# Shaping a nanobody against a Bradyrhizobium MmcQ/YjbR family protein

The target, an MmcQ/YjbR family DNA-binding protein: MSQARFRKIALSLPDAVEGAHRGHADFRVGTRIFATLGYPDADWGMVKLTPEQQAMVVEAEPEIFRPVPGGWGKGGSTNVRLAKADPATLRSALTMARDNITARPAKKAPVKNARAKKSS

The starting nanobody (VHH): EVQLVESGGGLVQPGRSLTLSCAASGFIYDLDGMGWYRQAPGKQRELVAAILNRGTDYADSVKGRFTISRDNAKNSIYLQMNSLRPEDTALYYCARQEYPWSPDSADVWGQGTQVTVSS

Folding the sequences together gives this model.
Amino acid sequence: MSQARFRKIALSLPDAVEGAHRGHADFRVGTRIFATLGYPDADWGMVKLTPEQQAMVVEAEPEIFRPVPGGWGKGGSTNVRLAKADPATLRSALTMARDNITARPAKKAPVKNARAKKSS
Amino acid sequence: EVQLVESGGGLVQPGRSLTLSCAASGFIYDLDGMGWYRQAPGKQRELVAAILNRGTDYADSVKGRFTISRDNAKNSIYLQMNSLRPEDTALYYCARQEYPWSPDSADVWGQGTQVTVSS
């Protein structure tokens, strides 16, 4: 039931289409996936956020959002607890994820994210 | 449409190093998960290393010896393989993937580059 709400909202976004991988739904614009259902199990979805967006949603709604374990989570992929996520929260997260994979940066070809690279 | 082409494989002695390269035709975004997989004869394909934005993961068997990296300006990812062992012998594949736990999650694969570690 919770998967149906996530799916409906994901497919309501512009140009979004559903694919599948081993029986688990994924949601795409063109060839790029912005969200999935069924990882790590049926209680969860996943949205592809930036690390900065992830930090915001995890801080705001820690019972709903958690980083995916390991390097994927450090890269911004974020699990969504389907039972706790209300429609507005789902729409906000799915919209950010969809926009991330379709929007080009406002500036052509930015070569650095200065904060992360400068401290090395 | 993205196509991936691996290079850098070869025959090397144990303890030596190799760098594998994976060049993408077509733009890969920071939010495209990328990985290196390998398949030894008679074995299942296994994840070796994965990268998404700043995050990396490694198989236990290569941790500390292999390093994955990404160069967005060259539209490429790399695998630095140090302290090579005979059990590292395999066909190595570059892939775009959305799930770090499964090679079946990859939606674009290269053709592979052979690494053979033999004395």

Residues are numbered sequentially along each chain, not by an antibody scheme. None of these binders has been made or assayed, so all structures and outcomes are computed.

In the starting model, the binder's CDR2 loop lies against target Pro51, Glu52 and a helical stretch bearing Gly71, Trp72 and Gly75. CDR1 meets target Arg32, Lys48 and Asn100, while CDR3 reaches from target Trp72 across Ile33, Thr36 and Tyr39 to His21 and Arg22. Each mutant is built on, and compared with, the best design so far, called the template.

## The CDR2 and CDR3 flanks

T56E/S105D scores below the starting template. Binder Thr56 only grazes target Gly71, whereas Ser105 rests on target His21 and shares a backbone hydrogen bond with it. The mutant cannot be placed reliably, so the effect of either new carboxylate is unclear.

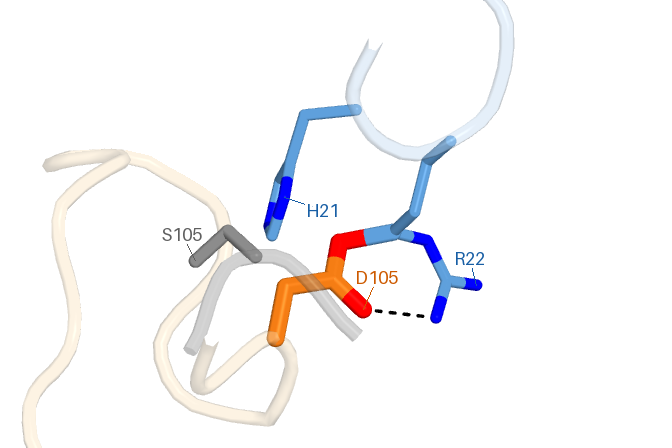
S105D beside target His21 and Arg22, with the old side chain gray, the new one orange and target residues blue. In every panel, a dashed line is a polar contact in that particular model; the text follows the consensus of the predictions, so the two can differ.

R54I/S102T is predicted to diminish binding. Binder Arg54 lies on target Pro51 and forms a salt bridge with Glu52, while binder Ser102 skims target His21 and Arg22. Isoleucine cannot keep that bridge, but without a dependable model the cause remains open.

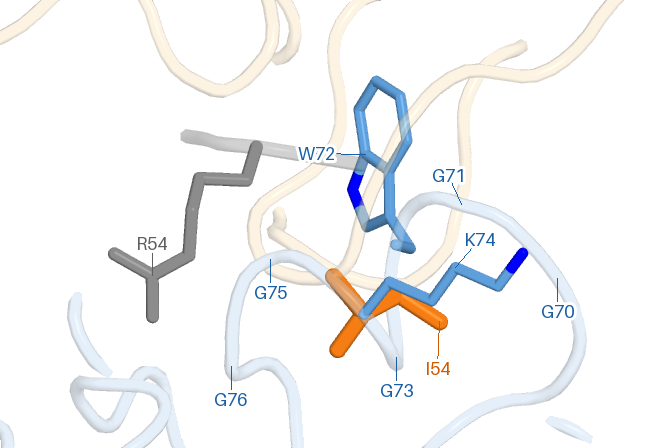
R54I, overlaid on the earlier design's pose, with target Gly70 through Gly76.

## Around target Ile33 and Trp72

L52I/E98Q brings a large predicted gain and becomes the template. Binder Ile52 touches target Trp72 and Gly75, as leucine did. Binder Gln98 gives up glutamate's salt bridge to target Lys48 but makes a backbone hydrogen bond with it, and also bonds to the backbone of target Thr31 and Ile33. An amide can donate hydrogen bonds as well as accept them, which may suit this stretch of backbone, though neither substitution is tested alone.

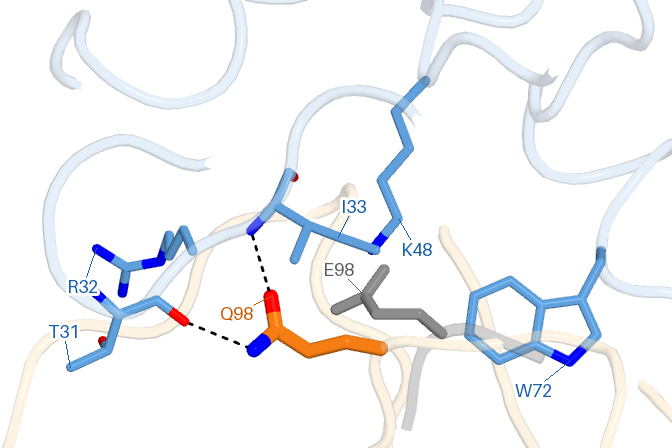
E98Q among target Thr31, Arg32, Ile33, Lys48 and Trp72.

With I52N/W101G, predicted affinity decreases sharply. No trustworthy pose emerges. Glycine removes the binder ring that covered target His21, His24, Thr36 and Tyr39, and asparagine replaces a hydrophobic neighbor of target Trp72 with a polar one. Either could be costly.

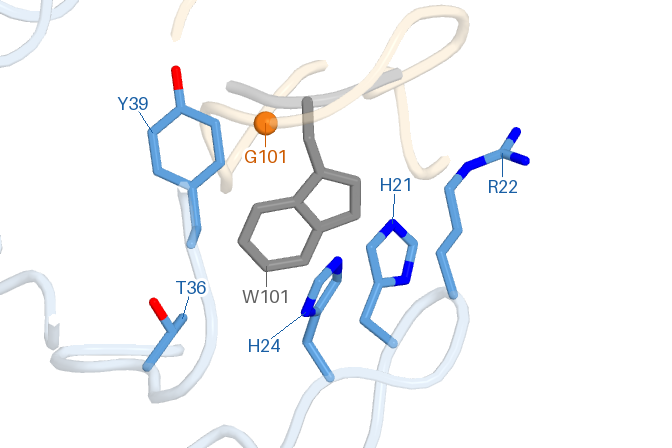
W101G with target His21, His24, Thr36 and Tyr39.

## Target Pro51, Glu52 and Asp26

R54D/Q97I scores level with the template, which is kept. Binder Ile97 leans on target Trp72, as glutamine did. Binder Asp54 loses both target Pro51 and the Glu52 salt bridge, suggesting that this ion pair is dispensable, unless Ile97 compensates.

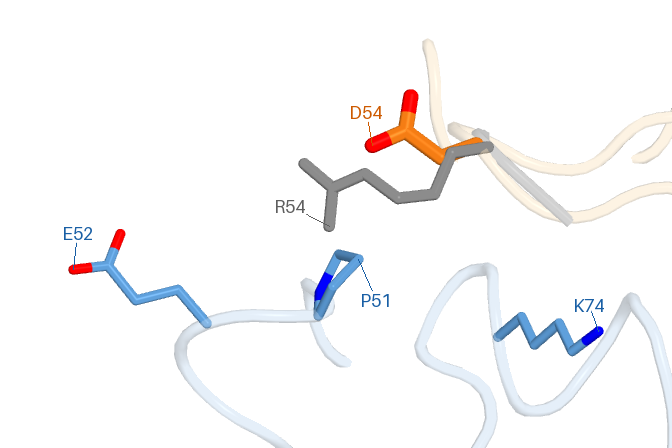
R54D near target Pro51, Glu52 and Lys74.

D57S/Y99V gives a predicted loss. Binder Ser57 lacks aspartate's hydrogen bond to the target Gly71 backbone. Binder Val99 reaches only target Ile33, whereas tyrosine also touched His21 and Thr36 and hydrogen-bonded to Asp26 and Arg28. Both smaller side chains probably leave useful partners unmet.

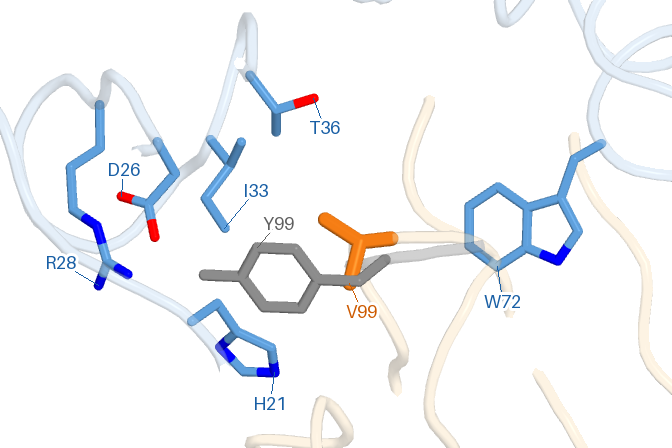
Y99V with target His21, Asp26, Arg28, Ile33 and Thr36.

N53F/R54K leaves predicted affinity about unchanged and is not carried forward. Binder Phe53 adds target Thr50 to its contacts with Pro51 and Gly75, while binder Lys54 finds no lasting partner. The changes may offset each other, or both may matter little.

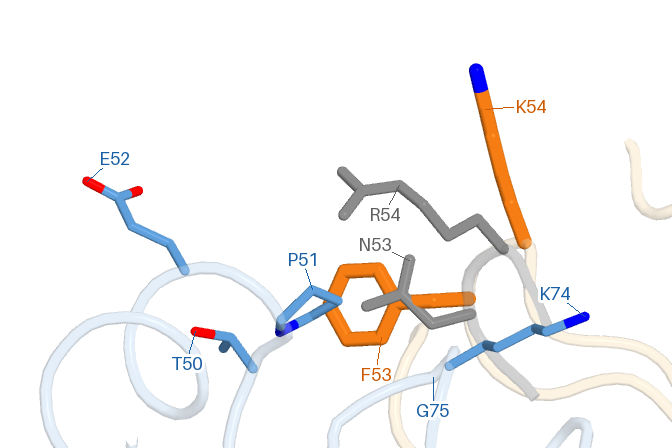
N53F/R54K beside target Thr50, Pro51, Glu52 and Gly75.

## Target Lys48 and the neighboring strands

L31V/P103E scores above the template and replaces it. Binder Val31 keeps target Asn100 and trades Leu49 for Lys48 and Thr50, while binder Tyr29 picks up target Thr102. Binder position 103 has no stable contact before or after. The compact valine may fit better, but an effect of Glu103 on loop shape or charge cannot be excluded.

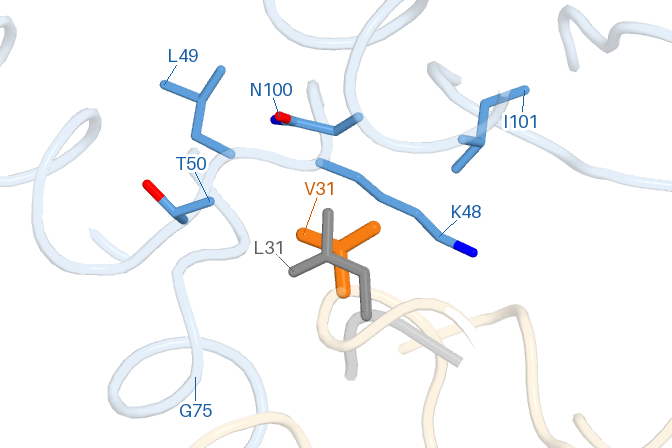
L31V among target Lys48, Leu49, Thr50 and Asn100.

A large predicted loss follows F27L/Q98F. Binder Leu27 retains the backbone hydrogen bond with target Arg32. Binder Phe98 presses against target His21 and Ile33, but glutamine's hydrogen bonds are gone and the nanobody shifts. A nonpolar ring seems a poor match for these backbone groups, although Leu27 may contribute.

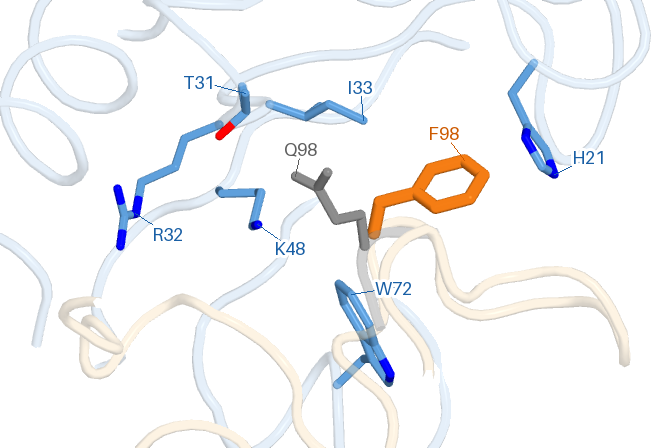
Q98F with target His21, Thr31, Ile33 and Lys48.

## The Asp26–Tyr39 surface and the Trp72 patch

Y99K/P101's neighboring residues aside, the next substitutions are Y99K/W101P, which are predicted to boost binding and enter the template. Binder Lys99 replaces tyrosine's hydrogen bond to target Asp26 with a salt bridge and touches Thr36. Binder Pro101 keeps only target Tyr39 from tryptophan's broad footprint. Charge pairing and a stiffer loop may outweigh the lost surface. Binder Arg96 also no longer sits close to the like charge of target Arg32.

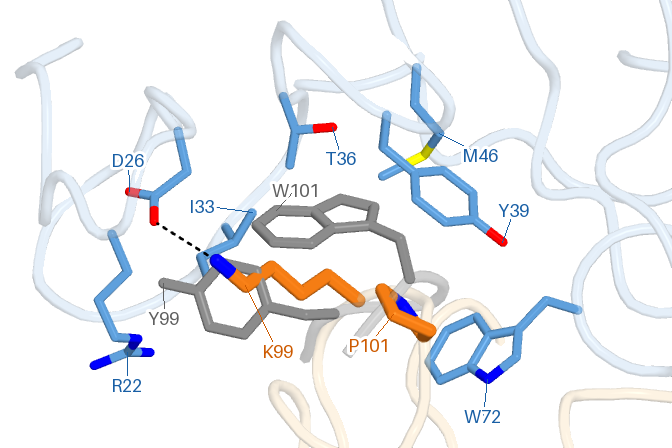
Y99K/W101P with target Asp26, Ile33, Thr36 and Tyr39.

I52L/N53W scores far below the new template. Binder Leu52 keeps target Trp72 and Gly75 but misses Gly71, which isoleucine now touches. Binder Trp53 holds target Pro51 and loses Gly75. This glycine-rich surface may be sensitive to side-chain shape, yet such small contact changes hardly explain the size of the drop.

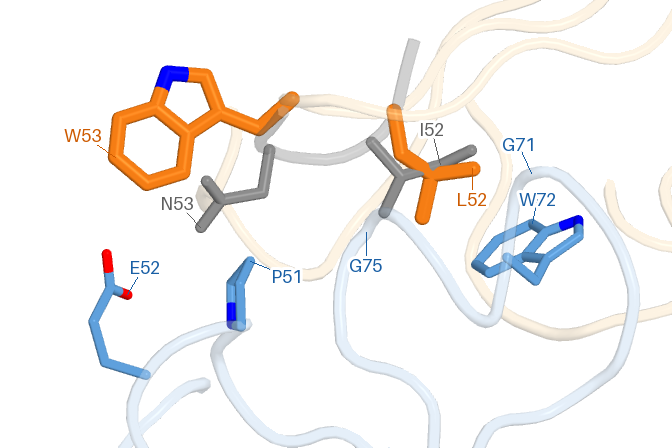
I52L/N53W beside target Pro51, Gly71, Trp72 and Gly75.

Predicted affinity decreases with K99F/P101W. The two rings cover more of the target, adding His21, His24 and Ile33, but the Asp26 salt bridge disappears and binder Arg96 again approaches target Arg32. Since binder Trp101 is a reversion, this echoes the earlier comparison: matching charge appears to count for more here than added bulk.

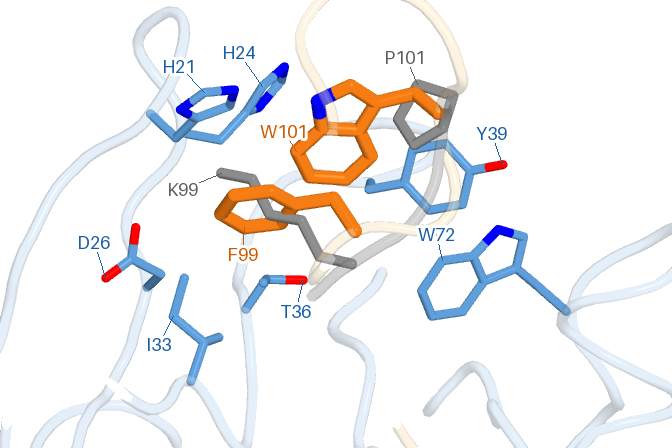
K99F/P101W with target His21, His24, Asp26 and Tyr39.

I52L/K99Y, which restores two starting residues, is predicted to diminish binding greatly. The nanobody moves, and its Tyr99 lies against target Met46, Val68, Trp72 and Ser77 instead of pairing with Asp26. Binder Leu52 loses target Gly75, and binder Val31 loses target Lys48 and Thr50. Ile52, Lys99 or both may therefore help set the whole binder's orientation.

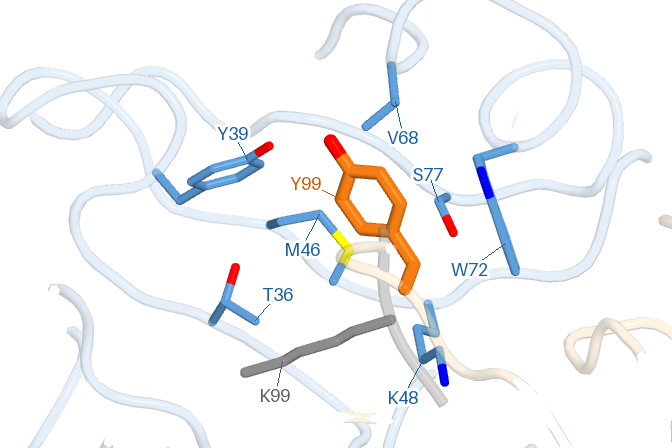
K99Y among target Met46, Val68, Trp72 and Ser77.

## Target Asn100 to Pro105, and the Gly71 backbone

F27I/Q97W produces a predicted loss. Binder position 27 still meets target Pro105, and position 97 still meets target Trp72. Binder Pro100 slips off target Met46, but otherwise the contacts offer little explanation.

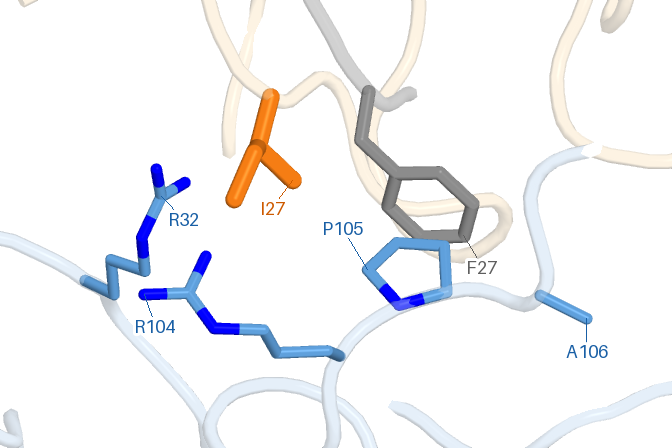
F27I near target Arg32, Arg104 and Pro105.

For Y29F/G55L, the predicted loss is large. Binder Tyr29 nestles against target Arg32, Asn100 and Ile101 and hydrogen-bonds to the Ile101 backbone; phenylalanine, lacking the hydroxyl, holds none of these. Binder Leu55 reaches target Lys74, which glycine only brushed, and the pose changes. The missing hydroxyl could release CDR1, or the added bulk could displace CDR2.

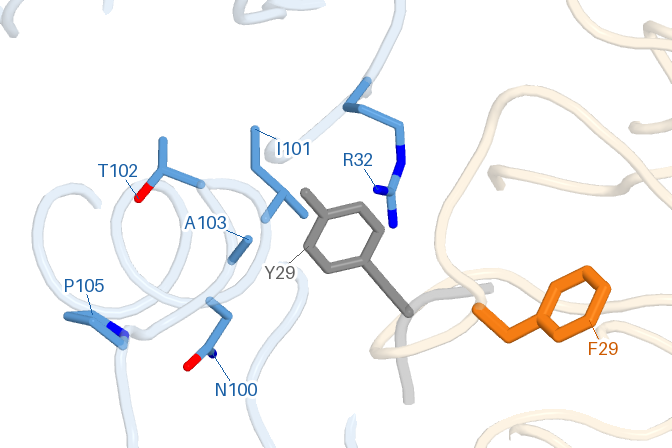
Y29F with target Arg32, Asn100 and Ile101.

I52Q/D57L scores far below the template. Binder Gln52 gains a hydrogen bond to the target Gly75 backbone but loses Gly71, and binder Leu57 cannot make aspartate's bond to that same Gly71. Binder Arg54 also leaves target Pro51 and Glu52. The new polar contact apparently does not repay these losses.

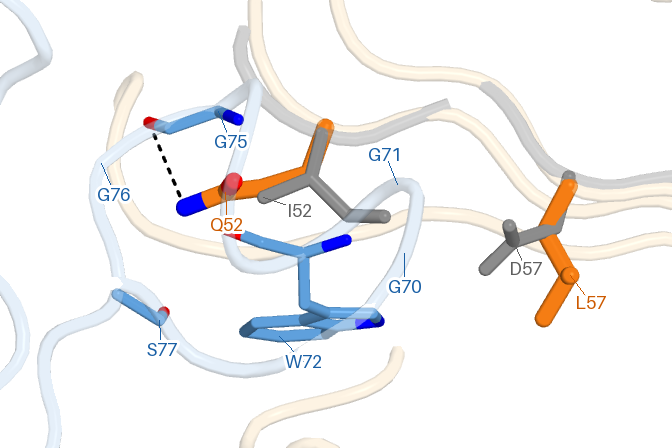
I52Q/D57L beside target Gly71, Trp72 and Gly75.

## The whole interface

The best design carries L31V/L52I/E98Q/Y99K/W101P/P103E. It scores far above the start, and its interface is modelled with confidence.

Its sequence: EVQLVESGGGLVQPGRSLTLSCAASGFIYDVDGMGWYRQAPGKQRELVAAIINRGTDYADSVKGRFTISRDNAKNSIYLQMNSLRPEDTALYYCARQQKPPSEDSADVWGQGTQVTVSS

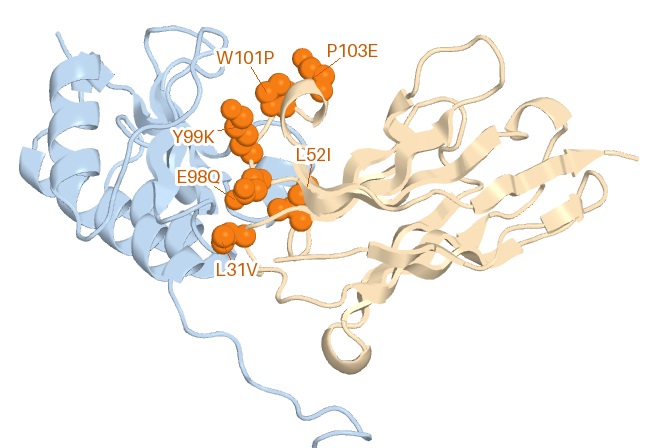
The final complex, with the target pale blue, the binder pale orange and side chains that differ from the start as orange spheres.

The predictions favor well-matched polar groups supported by compact packing, although paired substitutions make each preference an inference. In CDR3, they favor an amide at 98 for the backbone of target Thr31 and Ile33, a positive charge at 99 for target Asp26, and prolines at 100 and 101 against target Tyr39. In CDR2, they favor isoleucine at 52 on the target's Gly71, Trp72 and Gly75 patch, with aspartate at 57 bonding to its backbone. In CDR1, they favor tyrosine at 29 for the target Ile101 backbone and a small hydrophobic residue at 31 beside target Lys48 and Thr50. Binder position 54 appears more tolerant.

The changes to avoid in the binder are those that accompany predicted losses: leucine or polar residues at 52, phenylalanine at 29 or 98, an uncharged replacement for Lys99, glycine at 101, tryptophan at 53, bulk at 55, and removal of the carboxylate at 57.